# Designing a minibinder against a bacterial ester cyclase

The target was a bacterial ester cyclase, or possibly one domain of it.

Target sequence: MLEKNFNEIPDLHFEVQLLVSNNIYLASRLRFDCTPQKDFLGLHINGKRVSFTENVFYQFNEGKIEQVWSVIDKLAIENQL

Starting minibinder: ENLLLIFFFFLFFLAKNDIPISVEELHEMFKTLAEMSEEQNKISKSDESDEELKEELKKLEDKFQKMFEKILKRAEKKKN

Structure prediction before any mutation:
Amino acid sequence: MLEKNFNEIPDLHFEVQLLVSNNIYLASRLRFDCTPQKDFLGLHINGKRVSFTENVFYQFNEGKIEQVWSVIDKLAIENQL
Amino acid sequence: ENLLLIFFFFLFFLAKNDIPISVEELHEMFKTLAEMSEEQNKISKSDESDEELKEELKKLEDKFQKMFEKILKRAEKKKN
Repeated sequence: MLEKNFNEIPDLHFEVQLLVSNNIYLASRLRFDCTPQKDFLGLHINGKRVSFTENVFYQFNEGKIEQVWSVIDKLAIENQL
Repeated sequence: ENLLLIFFFFLFFLAKNDIPISVEELHEMFKTLAEMSEEQNKISKSDESDEELKEELKKLEDKFQKMFEKILKRAEKKKN
């Protein structure tokens, strides 16, 4: 299963634009450049190369991730189709 | 490249299953990913095969893989 998923997003390029943390939070802004071959995030991309960002916050408690808040810029993807 | 995709799905799995990972550990994994991306960009911009750049990228990939495997072992242990 993992091997099949590896081949579905060729040319994945990844950038960490922001990475900050303290004792209980980690926040990052990620940019992805990739060519999804199938539906992705509910969008039919048709193998087009797209660039988009994700802002994500992780909240930690007692040595574990307790919460994840994530926002992906889906509108940017739609505008590139 | 494929390790990146597995890593992001894996983080969601860690949170859902209460697998231990500290802020410092996750920060270091993200930092290593950032360093890998920067090395890949240097190689992509060079028309020449630079063996030192390739060796540095390989070192970073090995570092990330070791960190990933450590956390994966915790996840496998909890699953039992």

All structures and changes in binding described here were computed, not measured.

## The connecting loop and the two helices beside it

The first mutant changed the binder's I to V at position 21 and L to N at position 26. I21, in the loop after the first helix, lay against target I65 and shared a backbone hydrogen bond with target G63. The binder's L26, in the second helix, touched target L26, Y58 and F60.

The mutant was predicted to bind far more weakly, and no reliable pose emerged. A polar amide probably suited that hydrophobic patch poorly, though the shorter valine may have contributed. The starting design remained the reference, the best design so far.

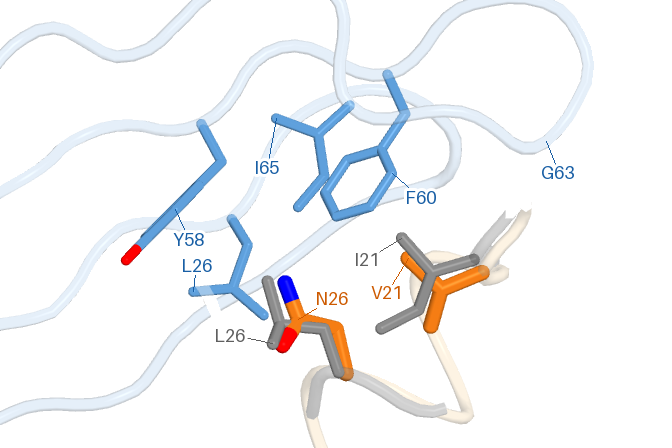
L to N at position 26 and I to V at position 21, with old side chains gray, new ones orange and target L26, Y58, F60, G63 and I65 blue. Dashes in these pictures mark polar contacts in a single prediction; only those that persist from model to model count as bonds in the text.

The next substitutions were E to S at position 1, F to L at position 8 and A to P at position 34. E1 had no lasting contact, F8 rested on target F14, L30 and F32, and A34 met target V16. The set was expected to hurt, and the binder's placement became uncertain. Proline may have disrupted the second helix, although its effect was not isolated.

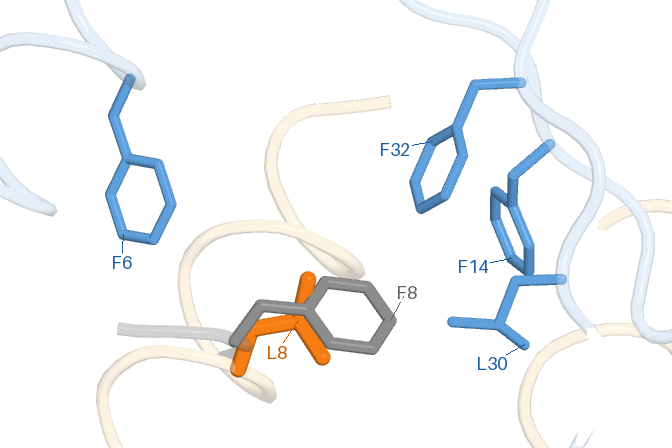
F to L at position 8, with target F6, F14, L30 and F32.

Another mutant combined N to M at position 2, F to Y at position 8 and F to A at position 30. N2 had no regular partner, F8 sat by target F14, and F30 lay across target L19, L26, L30 and Y58. Binding was much less likely, by the model, which found no convincing pose. Removing the ring at position 30 plausibly left a hydrophobic gap.

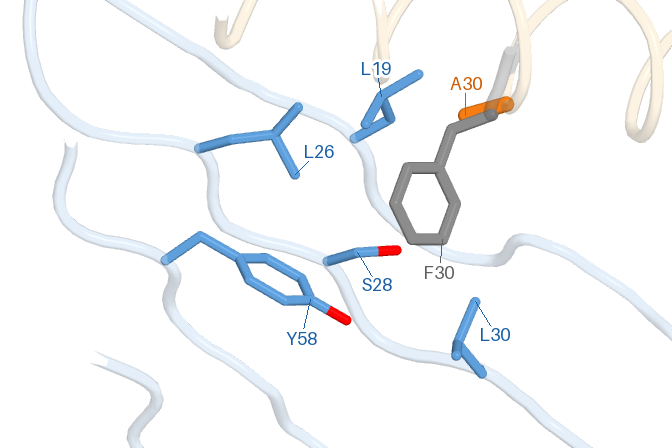
F to A at position 30, laid onto the earlier pose, with target L19, L26, S28, L30 and Y58.

F to W at position 30 enlarged that same ring, alongside L to M at position 3, which had no consistent contact. Predicted binding was about the same, so the reference stayed. W30 reached target V16 and hydrogen-bonded to target Y58, but contacts of position 30 with target L26 and of binder F8 with target F32 were lost. Gains and losses may have cancelled.

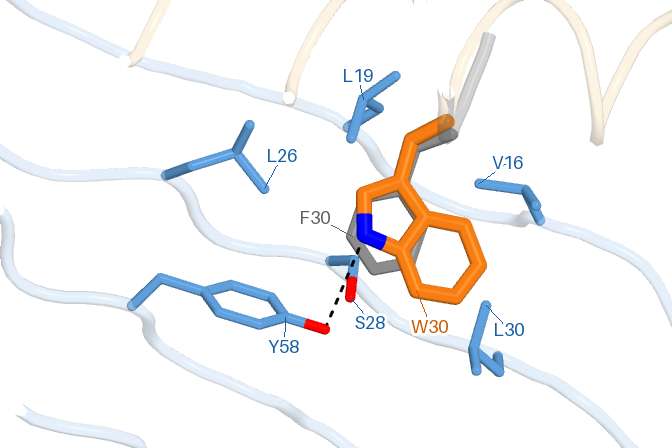
F to W at position 30, with target V16, L19, L26, S28, L30 and Y58.

The following mutant carried D to S at position 18, I to F at position 21, S to P at position 22 and L to E at position 26. D18 had touched target K64, I21 had held target G63 and I65, S22 had grazed target F60 and G63, and binder L26 had occupied the patch around target Y58. These were expected to hurt greatly, and no dependable complex formed. Burying a charge and reshaping the loop were both plausible causes.

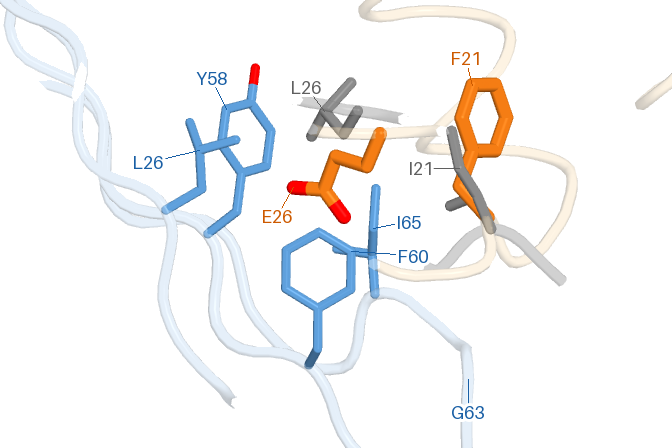
L to E at position 26 and I to F at position 21, laid onto the earlier pose, with target L26, Y58, F60, G63 and I65.

## The helices around target F14, F60 and I65

F to I at position 8 and L to F at position 33 altered two residues that touched target F14. The pair was predicted to bind more weakly. F33 kept that contact, but I8 reached only target F32, losing F14 and L30. The smaller, branched side chain probably covered this surface less well.

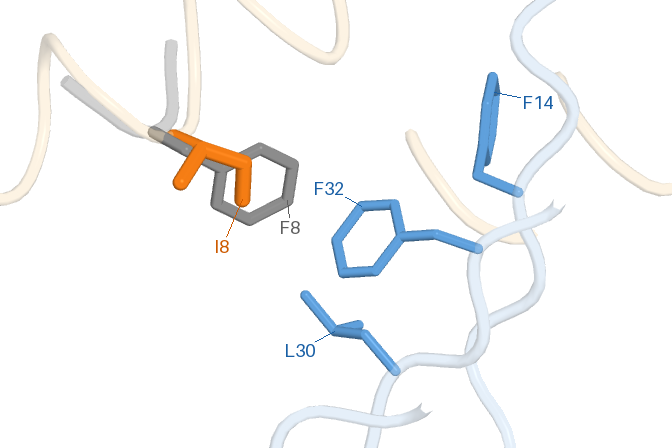
F to I at position 8, with target F14, L30 and F32.

L to V at position 4 shortened another neighbor of target F14, while N to I at position 41 replaced a residue that brushed target H13. The model found binding about as likely as before. V4 still reached target F14, and I41 had no lasting partner, so little seemed to have changed.

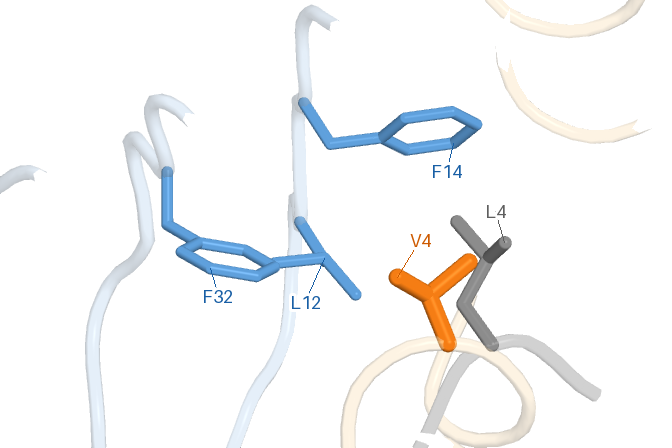
L to V at position 4, with target L12, F14 and F32.

Next came I to A at position 6, which had skimmed target F6, and A to M at position 15, which had rested on target I65. They were expected to make little difference. M15 extended to target V68, and binder L4 and F9 picked up target L12 and L2, respectively. There appeared to be room at position 15, but the added contacts brought no clear benefit.

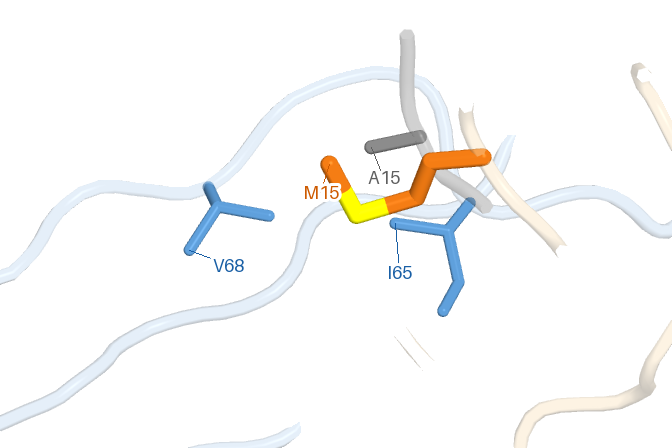
A to M at position 15, with target I65 and V68.

V to F at position 23 was paired with N to D at position 41. V23 had fitted against target N23 and F60, whereas N41 only just reached target H13. Predicted binding was far weaker, with no trustworthy pose. The ring may have crowded the start of the second helix, though the new charge could also have mattered.

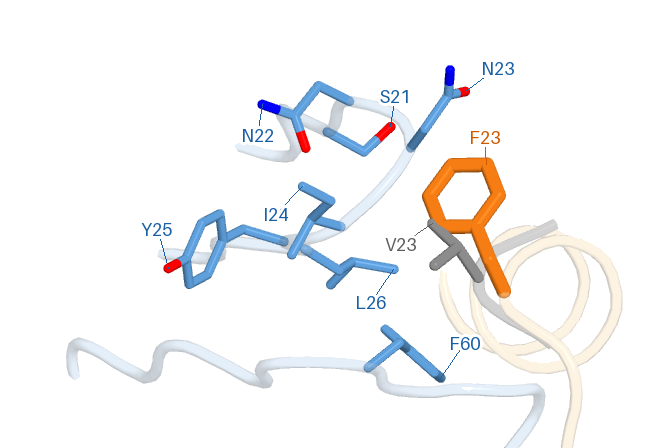
V to F at position 23, with target residues S21 through L26 and F60.

A further mutant joined L to V at position 14, A to I at position 15 and F to W at position 30. L14 had no steady partner, A15 touched target I65, and F30 covered the patch around target L19 and Y58.

It was predicted to bind more tightly and became the reference. I15 met target I65, while W30 added target V16 and a hydrogen bond to target Y58. Binder L5, F8 and H27 gained target N7, F6 and V20, respectively. Tryptophan had brought no clear gain earlier, so the benefit may have depended on the accompanying substitutions.

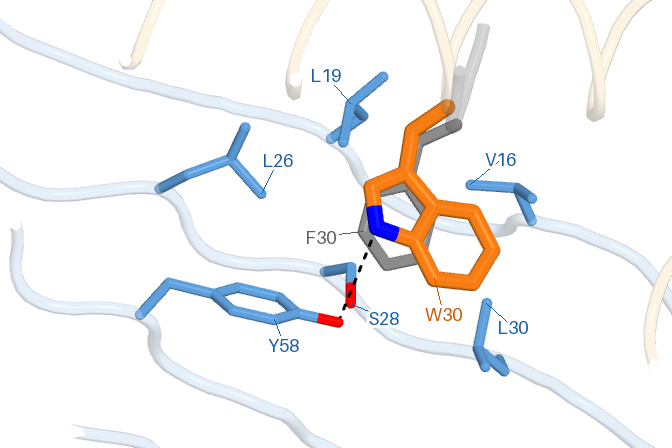
F to W at position 30, with target V16, L19, L26, S28, L30 and Y58.

## The target's helix and the loop at G63

L to Y at position 5 replaced a residue lying on target F6 and N7, and D to G at position 47 changed a loop residue with no regular contact. Predicted binding was essentially unchanged. Y5 held no lasting contact, suggesting that the leucine's packing was dispensable here.

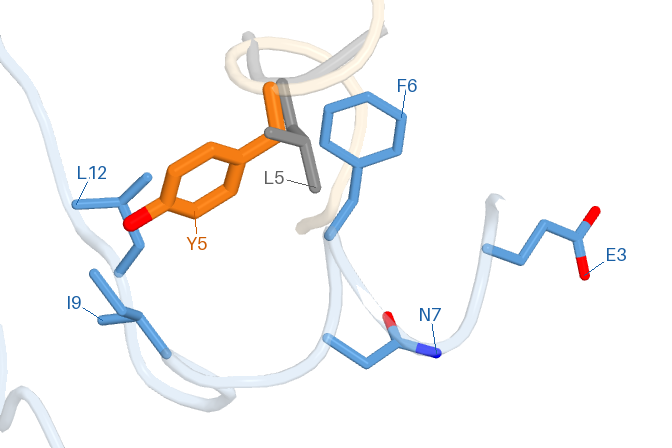
L to Y at position 5, with target E3, F6, N7, I9 and L12.

The next mutant had I to L at position 15, P to L at position 20, I to Y at position 21 and A to V at position 34. Both isoleucines had touched target I65, P20 had brushed target G63 and K64, and A34 had met target V16. By the model, it was far less likely to bind, and its position was unresolved. Altering the loop may have broken the backbone hydrogen bond from position 21 to target G63, but no single cause could be assigned.

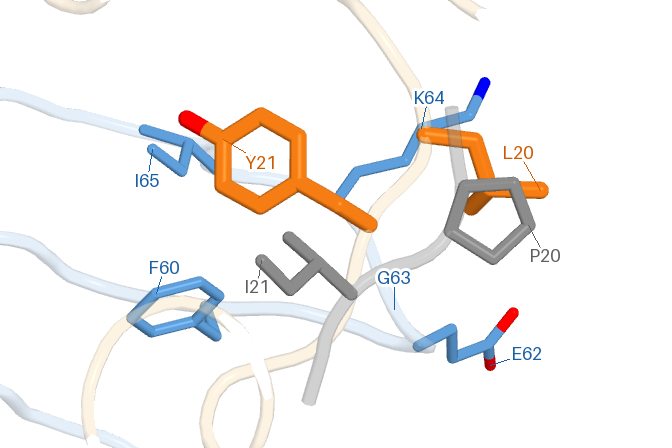
I to Y at position 21 and P to L at position 20, with target F60, E62, G63, K64 and I65.

F to R at position 9 came with E to K at position 55. F9 had leaned on target N7, and E55 had no stable contact. The pair was expected neither to help nor to hurt. R9 formed a salt bridge with target E3 and a hydrogen bond to target N7, perhaps worth little because water competes for such partners.

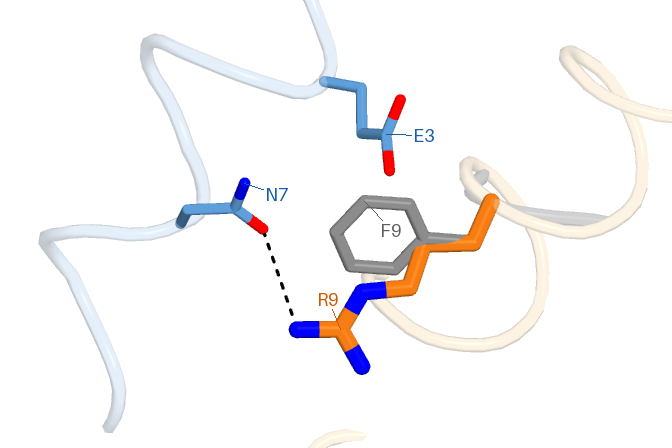
F to R at position 9, with target E3 and N7.

## The helices over the target's strands

One mutant combined L to Q at position 5, L to K at position 11, S to R at position 22 and V to Q at position 23. L5 had touched target F6 and N7, L11 had grazed target Y58, S22 had skimmed target F60 and G63, and V23 had rested on target I24 and F60.

It was predicted to bind more weakly. K11 made a salt bridge with target E54, and Q23 hydrogen-bonded to target S21 and N22. However, the binder shifted, and its L4, Q5 and F8 lost packing on target F14 or F6. The polar gains apparently did not repay those losses.

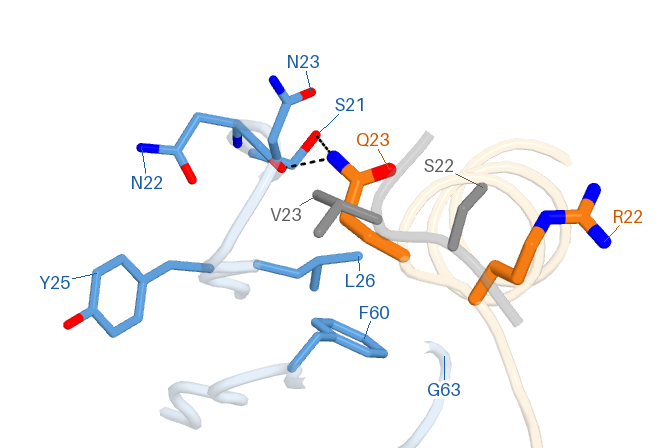
V to Q at position 23 and S to R at position 22, with target S21, N22, N23, Y25, L26, F60 and G63.

F to L at position 8 and L to A at position 11 trimmed residues that had met target F6 and brushed target Y58, respectively. This was expected to hurt. The binder moved, bringing L8 against target F32, F40, E54 and I72, and A11 against target Y58 and V68. Binder L4 left target F14, and L5 left target F6 and N7. The new surface seemed a poorer substitute.

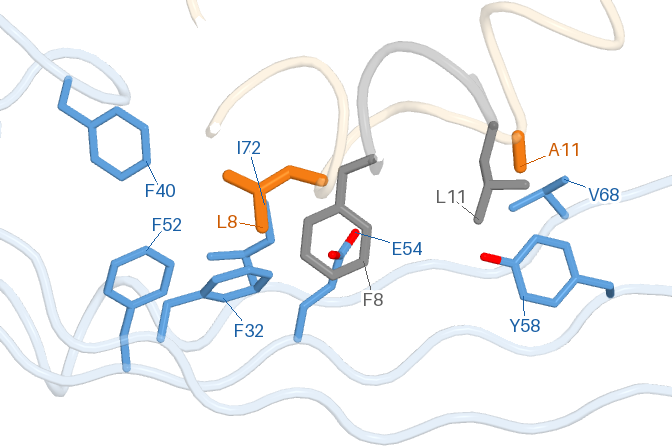
F to L at position 8 and L to A at position 11, with the old binder laid onto the new pose beside target F32, F40, F52, E54, Y58, V68 and I72.

Then came L to M at position 4, L to Y at position 5, S to G at position 37 and L to H at position 60. L4 had touched target L12, F14 and F32, and L5 target F6 and N7. S37 had hydrogen-bonded to the backbone of target F14, while L60 had no lasting contact.

Binding was more likely, by the model, and this mutant became the reference. M4 spanned target F6, F14, L30 and F32, and Y5 lay on target E3, F6 and N7. Binder N2 bonded to the backbone of target F6. Position 37 lost its hydrogen bond, and W30 traded its own for packing on target L26 and S28. Better seating of the first helix was a plausible explanation, though tyrosine had not helped in its earlier setting.

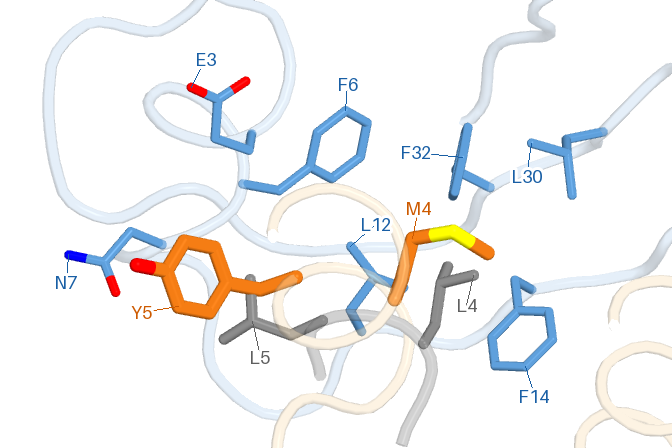
L to M at position 4 and L to Y at position 5, with target E3, F6, N7, L12, F14, L30 and F32.

F to R at position 8 accompanied F to L at position 64. F8 now lay against target E3 and F6, and the binder's F64 had no steady partner. The mutant was predicted to bind more tightly and took over as the reference. R8 kept target F6 and formed a salt bridge with target E54, while binder L3 gained target F14. Arginine's long stem and charged tip probably suited this mixed surface, although an indirect effect of L64 could not be excluded.

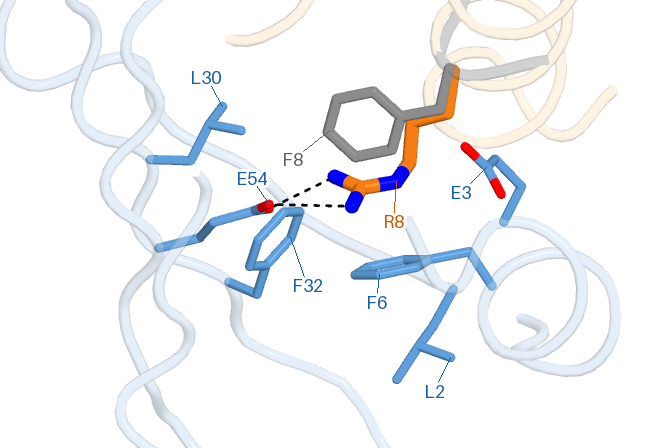
F to R at position 8, with target L2, E3, F6, L30, F32 and E54.

L to R at position 26 was combined with Q to L at position 40. The leucine still lay on target L26, Y58 and F60, and Q40 only grazed target F14. Much weaker binding was predicted, without a settled pose. As with asparagine and glutamate, the likely problem was a polar group on a hydrophobic patch.

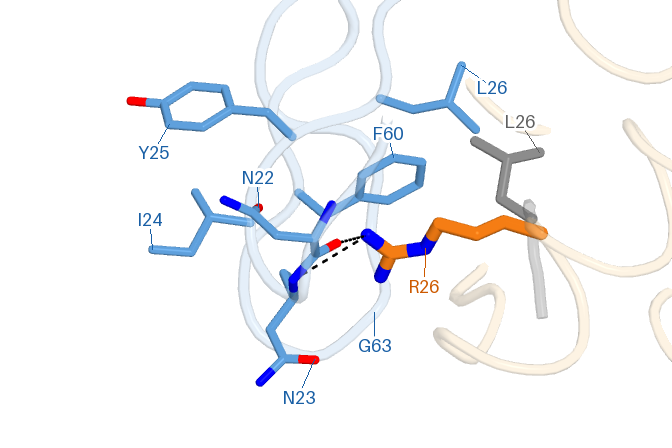
L to R at position 26, with target residues N22 through L26, F60 and G63.

## The interface as a whole

The best design was the reference that introduced R8 and L64. It also carried M4, Y5, V14, I15, W30, G37 and H60, and was predicted to bind far more tightly than the starting design, in a confidently modelled complex.

Its sequence: ENLMYIFRFFLFFVIKNDIPISVEELHEMWKTLAEMGEEQNKISKSDESDEELKEELKKHEDKLQKMFEKILKRAEKKKN

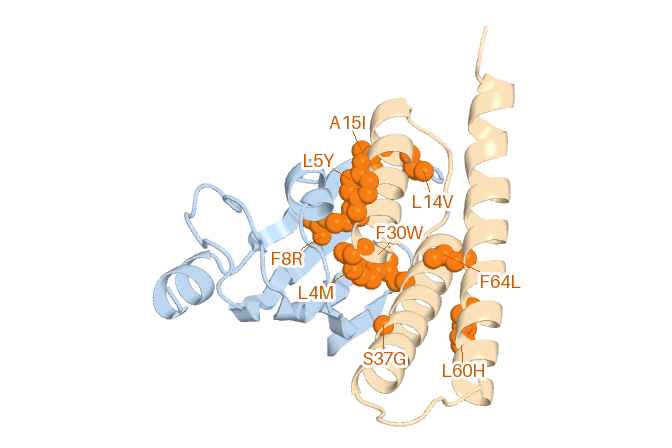
The whole final complex, with the target pale blue, the binder pale orange and side chains that differ from the start as orange spheres.

The predictions favored a hydrophobic core on the target's strands: leucine at binder position 26 against target L26, Y58 and F60, and a large aromatic at position 30, beside target L19 and L30. They favored compact valine at position 23 and isoleucines at positions 15 and 21 against target I65, with the loop's backbone bond to target G63 intact.

On the first helix, they favored a flexible hydrophobic residue at position 4 among target F6, F14 and F32. Beside that methionine, tyrosine at position 5 lay along the target's helix, and arginine at position 8 reached target E54.

They disfavored polar or charged residues at position 26, alanine at position 30, aromatic bulk at positions 21 and 23, proline in the second helix, and shifts that pulled position 4 off target F14. Because substitutions always came in groups, these preferences remained inferences about individual positions.